# Side-chain changes in a helical minibinder against a TetR/AcrR family regulator

The starting design is a 67-residue minibinder that lays three helices against a largely helical surface of its target, a TetR/AcrR family transcriptional regulator from Actinomycetes. All structures here are predictions, and each effect on binding is judged from the modelled interface, not measured.

Target sequence: MTSPAFQRARSAEAKQAREAAILDAARTLGRSRGVRDVTLTDIAAAVGMHKSALLRYFETREQIFLKLTAEGWQEWSAHLRAELETRSHTTAQEVAALIAAGLAARPLFCDLLAQAPMNLERNVSAETVRSFKLVTLDEIALIGTELRRLLGLSETQTVDLIATATSLAGALWQMATPGPRLRELYRSDPRLAHAVVELEPRLRRVLTAYLTGLEAGSPTAAEVSPAAPEPTTTGAAGSGQGAASPA

Starting binder sequence: MSYVEALARAGDPYAKFVYQLFAQFGGADAEGSRRLAYHILRALRGEIEDDSEDARQIDALLDYLSQ

The two are predicted to dock like this:
Amino acid sequence: MTSPAFQRARSAEAKQAREAAILDAARTLGRSRGVRDVTLTDIAAAVGMHKSALLRYFETREQIFLKLTAEGWQEWSAHLRAELETRSHTTAQEVAALIAAGLAARPLFCDLLAQAPMNLERNVSAETVRSFKLVTLDEIALIGTELRRLLGLSETQTVDLIATATSLAGALWQMATPGPRLRELYRSDPRLAHAVVELEPRLRRVLTAYLTGLEAGSPTAAEVSPAAPEPTTTGAAGSGQGAASPA
Amino acid sequence: MSYVEALARAGDPYAKFVYQLFAQFGGADAEGSRRLAYHILRALRGEIEDDSEDARQIDALLDYLSQ
Repeated sequence: MTSPAFQRARSAEAKQAREAAILDAARTLGRSRGVRDVTLTDIAAAVGMHKSALLRYFETREQIFLKLTAEGWQEWSAHLRAELETRSHTTAQEVAALIAAGLAARPLFCDLLAQAPMNLERNVSAETVRSFKLVTLDEIALIGTELRRLLGLSETQTVDLIATATSLAGALWQMATPGPRLRELYRSDPRLAHAVVELEPRLRRVLTAYLTGLEAGSPTAAEVSPAAPEPTTTGAAGSGQGAASPA
Repeated sequence: MSYVEALARAGDPYAKFVYQLFAQFGGADAEGSRRLAYHILRALRGEIEDDSEDARQIDALLDYLSQ
């Protein structure tokens, strides 16, 4: 006769296996259709469940995709750190290129980044949002350790870089991935060919400009410094002497 | 932010960037996020032709963020 503790352990294992299957189905569907176009019914059908049964594992469709977003942060962060840890020195241009290439190589993650703050976080519990935010903060801190080592960026500058990169990647992903009708229009008329947005080169250029601006005594804080009693002082917070990055 | 959110939901990709930045990172330092958004949009604007829809969208957000 199986003990109650053993039965509870097997039941928890079965639940975790179901949750993993649901996440895998959502990942596959998100990659093929785009996150916006995947419904809870689609996911349920892919795993052979009724929609009502799926809700015993996840509160909403949004919780499923928010968990995939958190996993995307962890995976992208691990990739970027692996690229950086092999280097003893680098340039702003090289770091911008690594970040841009890594994000461009992860289209599902970029799609999820585009969805998370506007659509996904609004339909989940406060605890789920908090858990997600703590994952992002942890990964930002881990990446920041490498960036401070290699470029001498302040903690604020590393957070700003990562926030810019991921927020912009999400927005550019939506520009770079028009629906089938618009894509055909853009291909069918040579005058519109240049309207196709390439995520990687644009992200790379913006991040390069941002990082090199930090080296030159960034204009960011000085250009937009409302309400500060003395906004024109050099060395204002958030724009202090950045790392002495080789350019 | 209701202005930026409305533009973002209407499909403005630059408003989506600003909205995402504030929603993800702006709670602890809204002024810092505002300045960062402004700086990045200025950089993007420099790559955009003056007489384009993208230019108009970015310029409207720059005006909003500069207030």

Binder helix 1 sits beside target Met118 and Arg122. Helix 2 runs across the middle of the site, meeting target Pro117, Ala163, Ser167, Leu168 and Met175. Helix 3 covers target Thr164, Val206 and Tyr210, and its Glu47 forms a salt bridge with target Arg205.

Each step makes a change to the reference, meaning the best design so far, and is compared with it.

## 1. L36E

Predicted binding is about the same with L36E, so the starting design remains the reference. Leu36, in binder helix 3, rests against target Asp160 and Tyr210. Glutamate keeps both neighbours and, in a shifted pose, adds hydrogen bonds to target Thr164 and Tyr210. It also brings a negative charge close to Asp160. That repulsion may cancel what the hydrogen bonds offer.

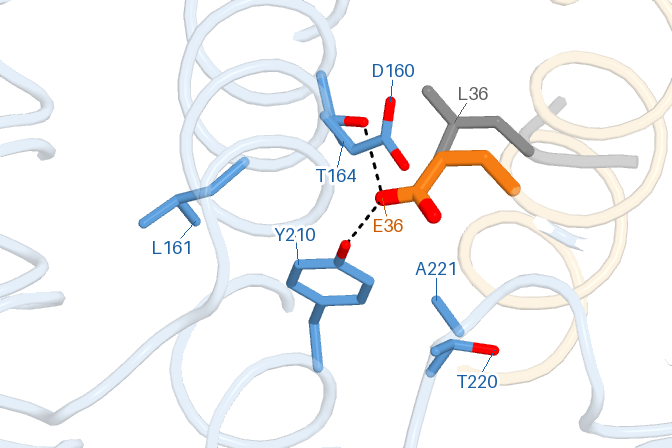
L36E near target Asp160, Thr164 and Tyr210, with the old side chain in gray, the new one in orange and target residues in blue. Throughout, dashed lines are the polar contacts of just the one model drawn; some don't hold up in repeat predictions, and the text doesn't count them.

## 2. L21N

L21N weakens predicted binding and is dropped. Leu21, in binder helix 2, lies against target Ala163, a small nonpolar surface well suited to a leucine. The asparagine variant cannot be placed on the target with confidence, so its contacts are unknown. A reasonable inference is that a shorter, polar side chain covers this spot poorly and is costly to take out of water.

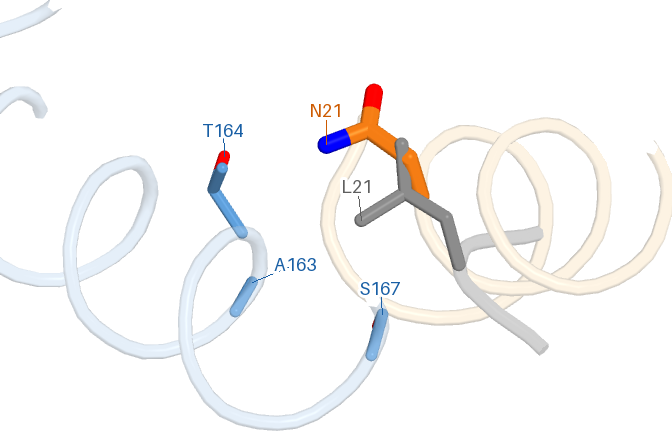
L21N beside target Ala163, Thr164 and Ser167.

## 3. S33I

With S33I, predicted binding is much stronger, and this variant becomes the reference. Neither serine nor isoleucine at this position in binder helix 3 makes a consistent contact with the target, so direct contacts do not explain the gain. The pose does shift, and binder Leu21 now also reaches target Ser167. Isoleucine might alter how the binder's own helices settle together, but that is conjecture.

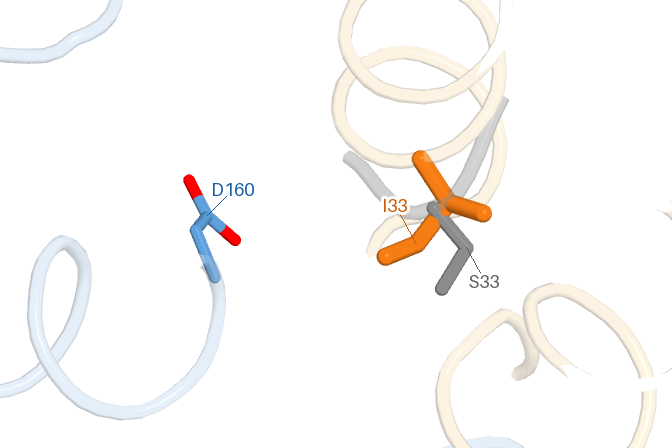
S33I shown with target Asp160.

## 4. Y14I

Y14I makes predicted binding much weaker, and the tyrosine stays. In the reference, Tyr14 of binder helix 2 only grazes target Met175 and Arg202. Isoleucine sits more firmly against Met175, yet the binder moves and its Arg9 loses a hydrogen bond to the backbone of target Met118. The tyrosine may matter more for how the binder is seated than for what it touches directly.

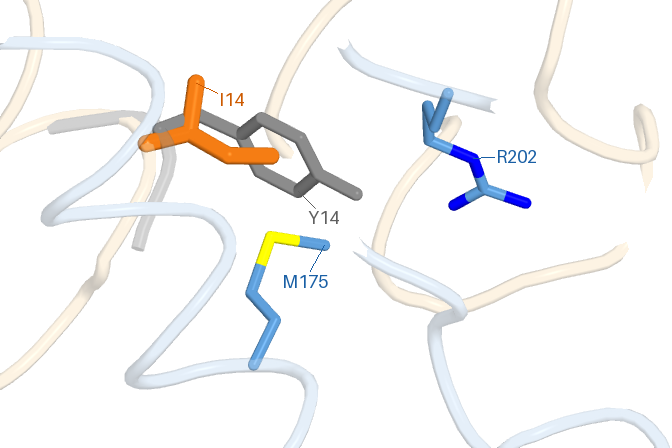
Y14I near target Met175 and Arg202.

## 5. A8K

Predicted binding falls sharply with A8K, which is not kept. Ala8, in binder helix 1, lies against target Met118, and lysine touches the same residue. The difference appears next door: as the pose shifts, binder Arg9 loses both its packing against Met118 and its hydrogen bond to that residue's backbone. Arg9 also moves away from the like charge of target Arg122, evidently without enough benefit. A long side chain probably keeps helix 1 from approaching as closely.

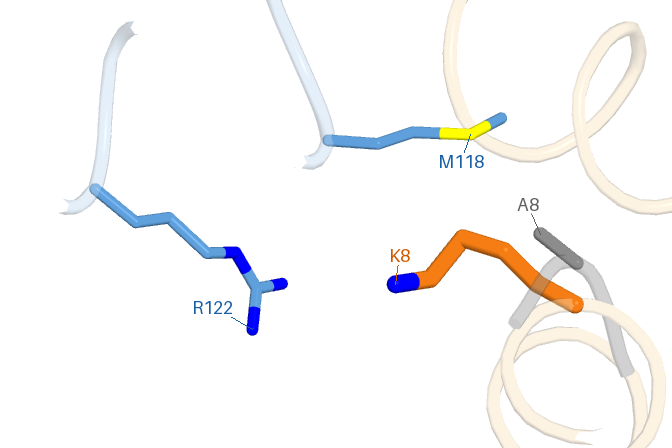
A8K beside target Met118 and Arg122.

## 6. E5V

E5V gives far weaker predicted binding and is set aside. Glu5, in binder helix 1, forms a salt bridge with target Arg122. Valine is short and uncharged, and it finds no lasting partner on the target. The pose changes, and binder Arg9 again loses its hydrogen bond to the backbone of target Met118. The acid plausibly helps hold this helix in place, and it may also ease the repulsion between the neighbouring binder and target arginines.

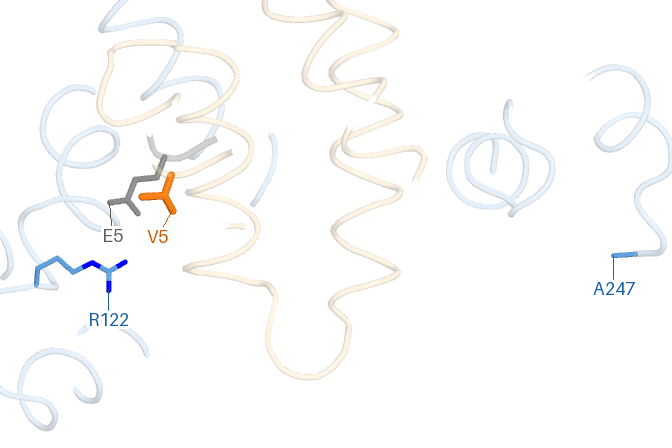
E5V shown with target Arg122 and Ala247.

## 7. R9M

After R9M, predicted binding is weaker, so the reference keeps its arginine. Arg9, in binder helix 1, leans on target Met118 and hydrogen-bonds to its backbone and to target Asn119. Methionine preserves the packing and removes the positive charge near target Arg122, but it cannot donate hydrogen bonds.

In the shifted pose, the backbone of binder Ala23 gains a hydrogen bond to target Lys133, while binder His39 comes off target Tyr210. On balance, the arginine's polar contacts seem worth the nearby like charge.

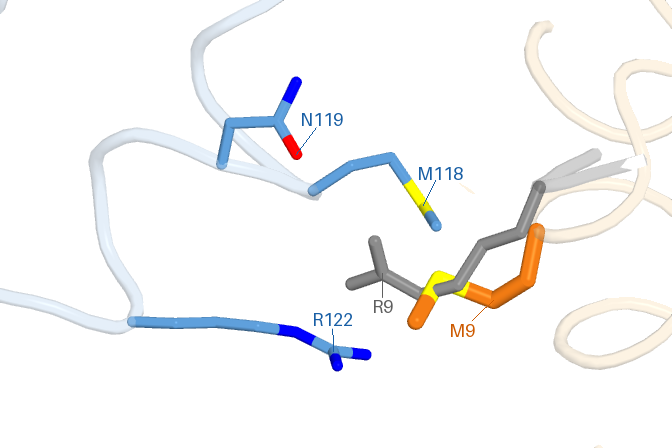
R9M beside target Met118, Asn119 and Arg122.

## 8. A30G

A30G leaves predicted binding essentially unchanged and is not carried forward. Position 30, in binder helix 3, has no persistent target contact as either alanine or glycine. Glycine generally costs a helix some stability, and the pose does move, but the modelled interface appears to have little need of this methyl group.

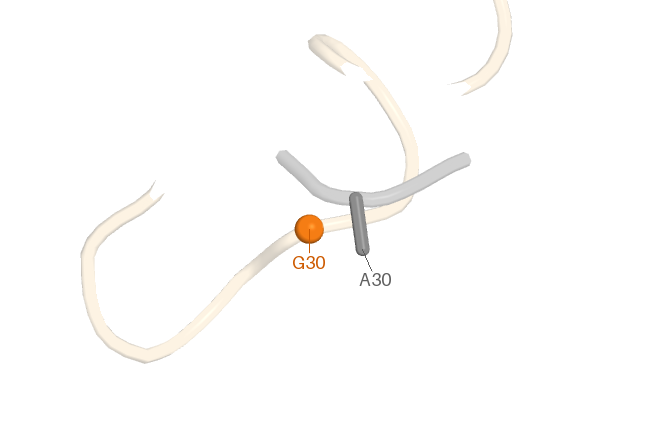
A30G on the binder, with no target residue close enough to be drawn.

## 9. Y14F

Predicted binding is much weaker with Y14F, and the change is rejected. Phenylalanine retains the ring of binder Tyr14 and lacks only its hydroxyl. It settles against target Met175, where tyrosine lightly brushes both Met175 and Arg202. The binder shifts, and its Gln20 loses contact with target Ser167.

Both isoleucine and phenylalanine therefore make a firmer contact with Met175 and still fare badly. This suggests that the hydroxyl matters, although the contacts with the target do not show why.

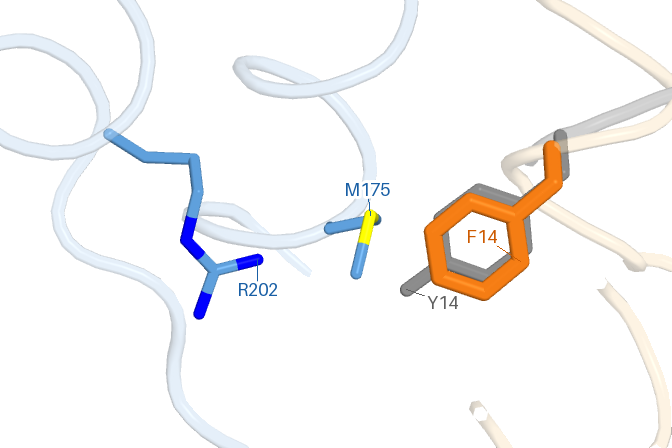
Y14F near target Met175 and Arg202.

## 10. A8M

A8M brings a large loss in predicted binding, so alanine remains. Like alanine, methionine at this helix 1 position touches target Met118. However, binder Arg9 loses its packing and backbone hydrogen bond with Met118, and binder Gln20 separates from target Ser167. Charged lysine and nonpolar methionine disturb Arg9 in much the same way, which points to size as the likely problem.

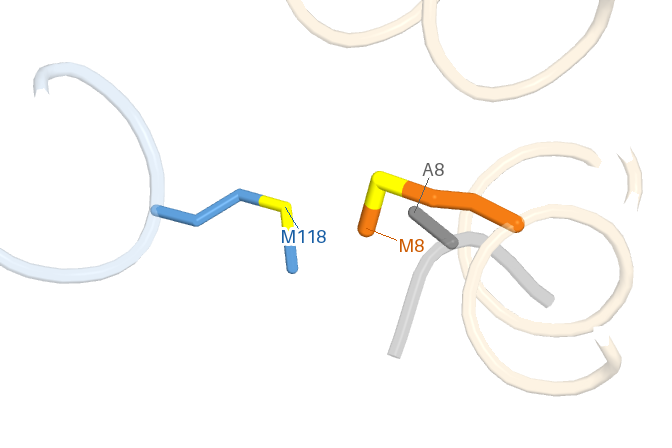
A8M beside target Met118.

## 11. F17Q

With F17Q, predicted binding is far weaker, and the reference stands. Phe17, in binder helix 2, covers target Ser167 and Leu168 in the middle of the site. No reliable placement emerges for the glutamine variant, so there are no new contacts to interpret. A flexible amide is presumably a poor substitute for a broad nonpolar ring, especially against a leucine side chain that offers it no hydrogen-bond partner.

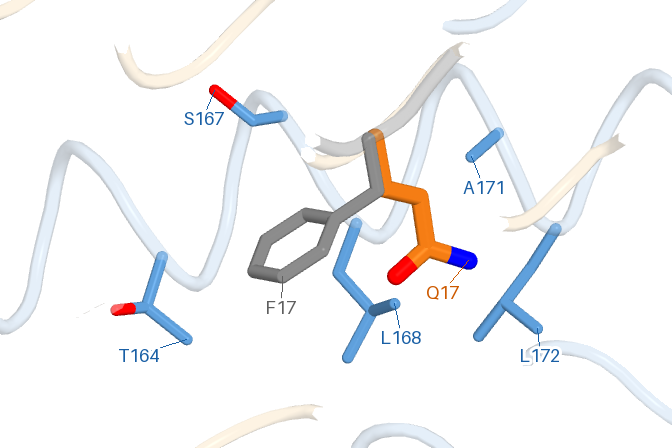
F17Q laid onto the reference pose, near target Ser167, Leu168 and Ala171.

## 12. Q24R

Q24R greatly weakens predicted binding and is discarded. Gln24, in binder helix 2, hydrogen-bonds to target Glu121 and Lys133. Its neutral amide can both donate and accept, which suits a place between an acid and a base. Arginine makes neither bond and, in an altered pose, merely skims target Ala116, Pro117, Phe132 and Lys133. Its extra length and its positive charge near the lysine probably both count against it.

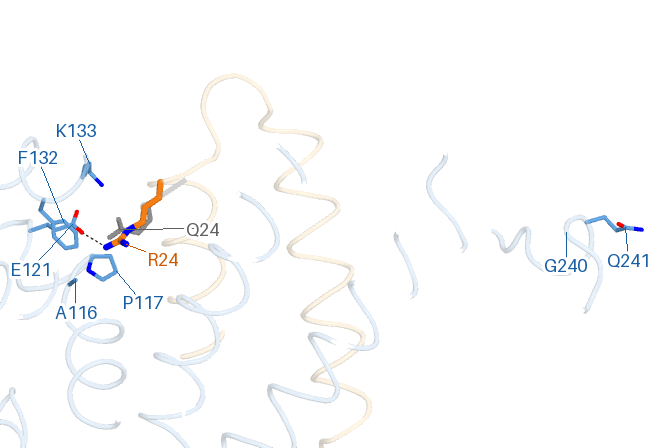
Q24R among target Ala116, Pro117, Glu121, Phe132 and Lys133.

## 13. Y19L

Much weaker predicted binding follows Y19L, so it is not adopted. Tyr19, in binder helix 2, lays its ring against target Pro117 and Met118 and hydrogen-bonds to target Arg122. Leucine manages only a glancing contact with Met118.

The losses extend to helix 1, where binder Glu5 gives up its salt bridge with Arg122 and binder Arg9 its hold on Met118. New contacts from binder Ala23 to target Pro117, and from the backbone of binder Gln24 to target Lys133, do not compensate. The tyrosine appears to support this whole side of the interface.

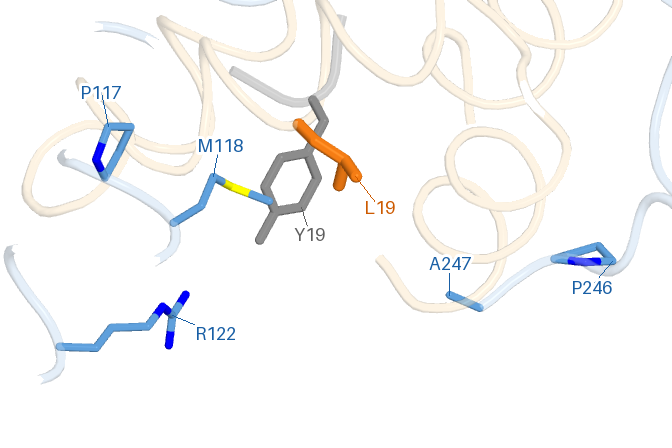
Y19L beside target Pro117, Met118 and Arg122.

## 14. I40V

Predicted binding weakens with I40V, and isoleucine is retained. Ile40, in binder helix 3, spans target Thr164, Val206 and Tyr210. Valine, one carbon smaller, reaches only Thr164. The pose shifts, and neighbouring binder His39 also loses contact with Tyr210. Since both side chains are nonpolar and beta-branched, the likely cause is that valine underfills this patch.

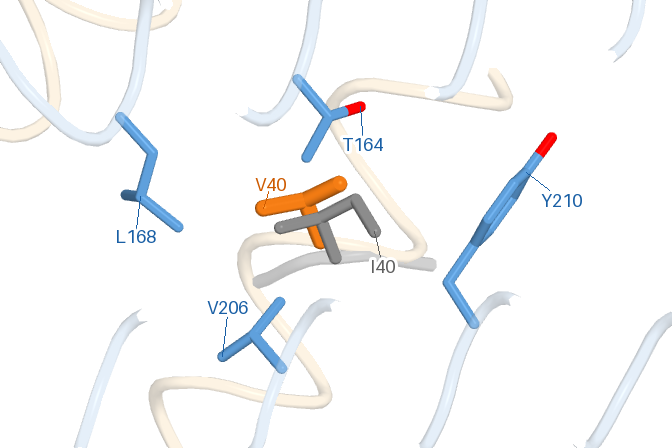
I40V among target Thr164, Leu168, Val206 and Tyr210.

## 15. I48V

I48V strengthens predicted binding, making S33I/I48V the reference. Ile48 lies in a binder loop just past helix 3 and has only a marginal contact with target Arg202. Valine has no regular target contact at all. The pose adjusts, and the backbone of binder Ala23 picks up a hydrogen bond to target Lys133. The smaller residue may let the binder seat better, though the local contacts do not account for the gain.

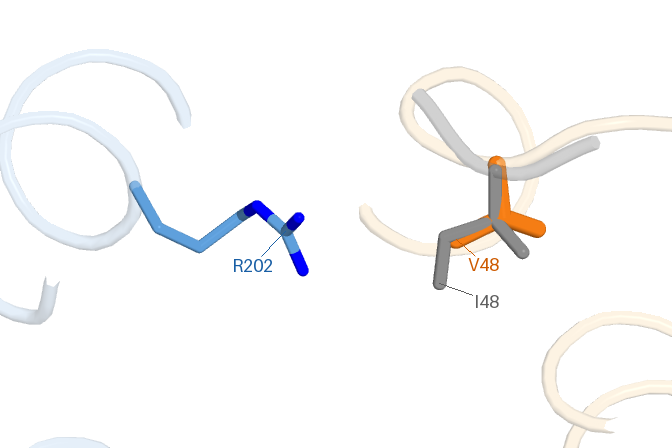
I48V near target Arg202.

## 16. Q20L

Predicted binding becomes much stronger with Q20L, and the reference is now Q20L/S33I/I48V. Going into this step, Gln20 of binder helix 2 touches target Ala114 and Pro117 and hydrogen-bonds to the Ala114 backbone. Leucine gives up that bond but nestles among target Ala114, Pro117, Met118, Ser167, Gly170 and Ala171. These residues are mostly small or nonpolar, so filling the space with hydrocarbon is probably worth more than burying an amide there.

As the binder resettles, its Lys16 leaves target Gln174 and meets Met118, its Ile40 reaches target Leu168, and its Tyr19 comes off target Pro117.

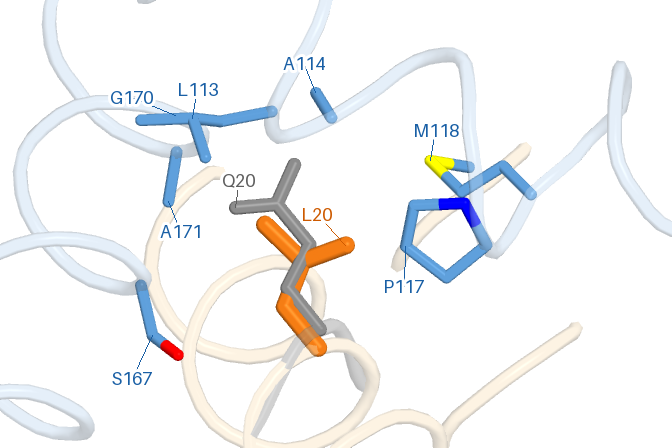
Q20L among target Ala114, Pro117, Met118, Ser167, Gly170 and Ala171.

## 17. H39R

H39R makes no appreciable difference to predicted binding, so histidine stays. His39, in binder helix 3, rests against target Tyr210, and arginine does the same. Both side chains end in a flat group that can lie against an aromatic ring, which may explain the tie. The added charge gains no salt bridge with the target.

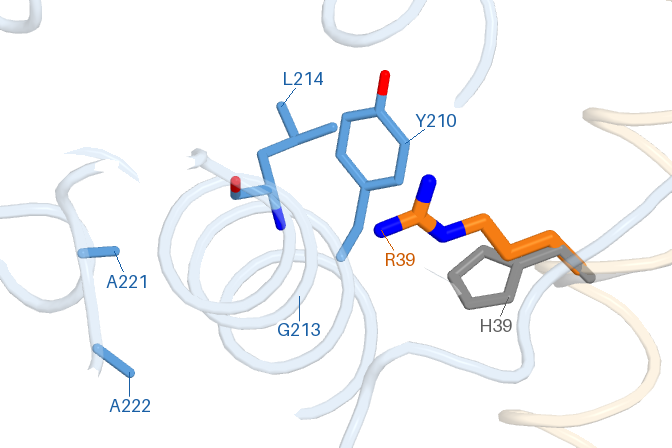
H39R near target Tyr210, Gly213 and Leu214.

## 18. H39W

Predicted binding holds about level with H39W, leaving the reference as it is. Tryptophan keeps the contact that binder His39 makes with target Tyr210 and extends to target Ala209 and Thr220. That wider coverage brings no clear benefit. With histidine, arginine and tryptophan performing alike, the shared contact with Tyr210 may be all this position has to offer.

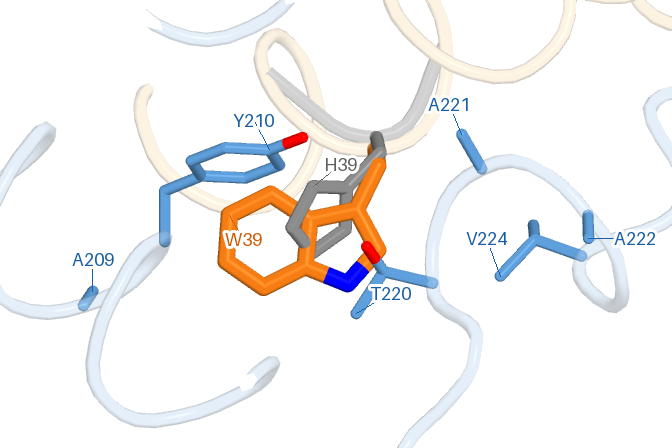
H39W beside target Ala209, Tyr210 and Thr220.

## The resulting design and what the target favors

The best design overall is Q20L/S33I/I48V, with a confidently modelled interface and much stronger predicted binding than the start.

Final binder sequence: MSYVEALARAGDPYAKFVYLLFAQFGGADAEGIRRLAYHILRALRGEVEDDSEDARQIDALLDYLSQ

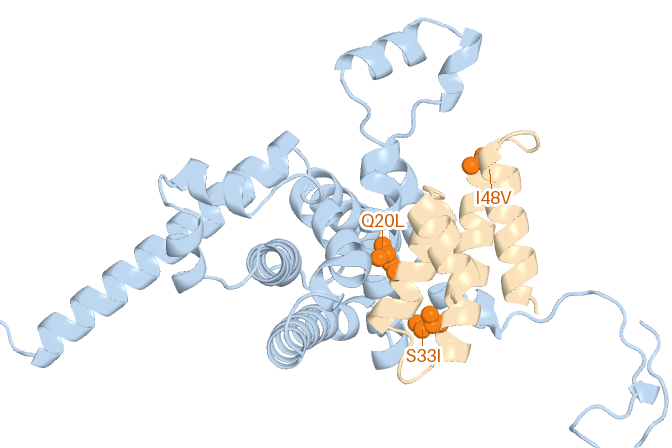
The whole final complex, with the target in pale blue, the binder in pale orange and the side chains changed by Q20L/S33I/I48V as orange spheres.

The predictions favor a well-filled nonpolar centre. On the binder, that means leucine at position 20 between target Ala114, Pro117 and Ala171, phenylalanine at 17 over target Ser167 and Leu168, leucine at 21 on target Ala163, and isoleucine at 40 reaching target Val206 and Tyr210. Amide side chains at 17, 20 or 21 are disfavored, as is trimming 40 to valine.

Around that centre, they favor specific polar partners. Binder Glu5 and Tyr19 engage target Arg122, binder Arg9 bonds to target Asn119 and the Met118 backbone, and binder Gln24 offers a neutral amide to target Lys133. Avoid nonpolar replacements at 5, 9 and 19, arginine at 24, and long side chains in place of Ala8.

Binder positions with little or no target contact also count: the models prefer tyrosine at 14, isoleucine at 33 and valine at 48, perhaps through their effect on the pose. Positions 30, 36 and 39 tolerate the changes tried, but extra hydrogen bonds at 36 and extra bulk at 39 leave predicted binding where it is.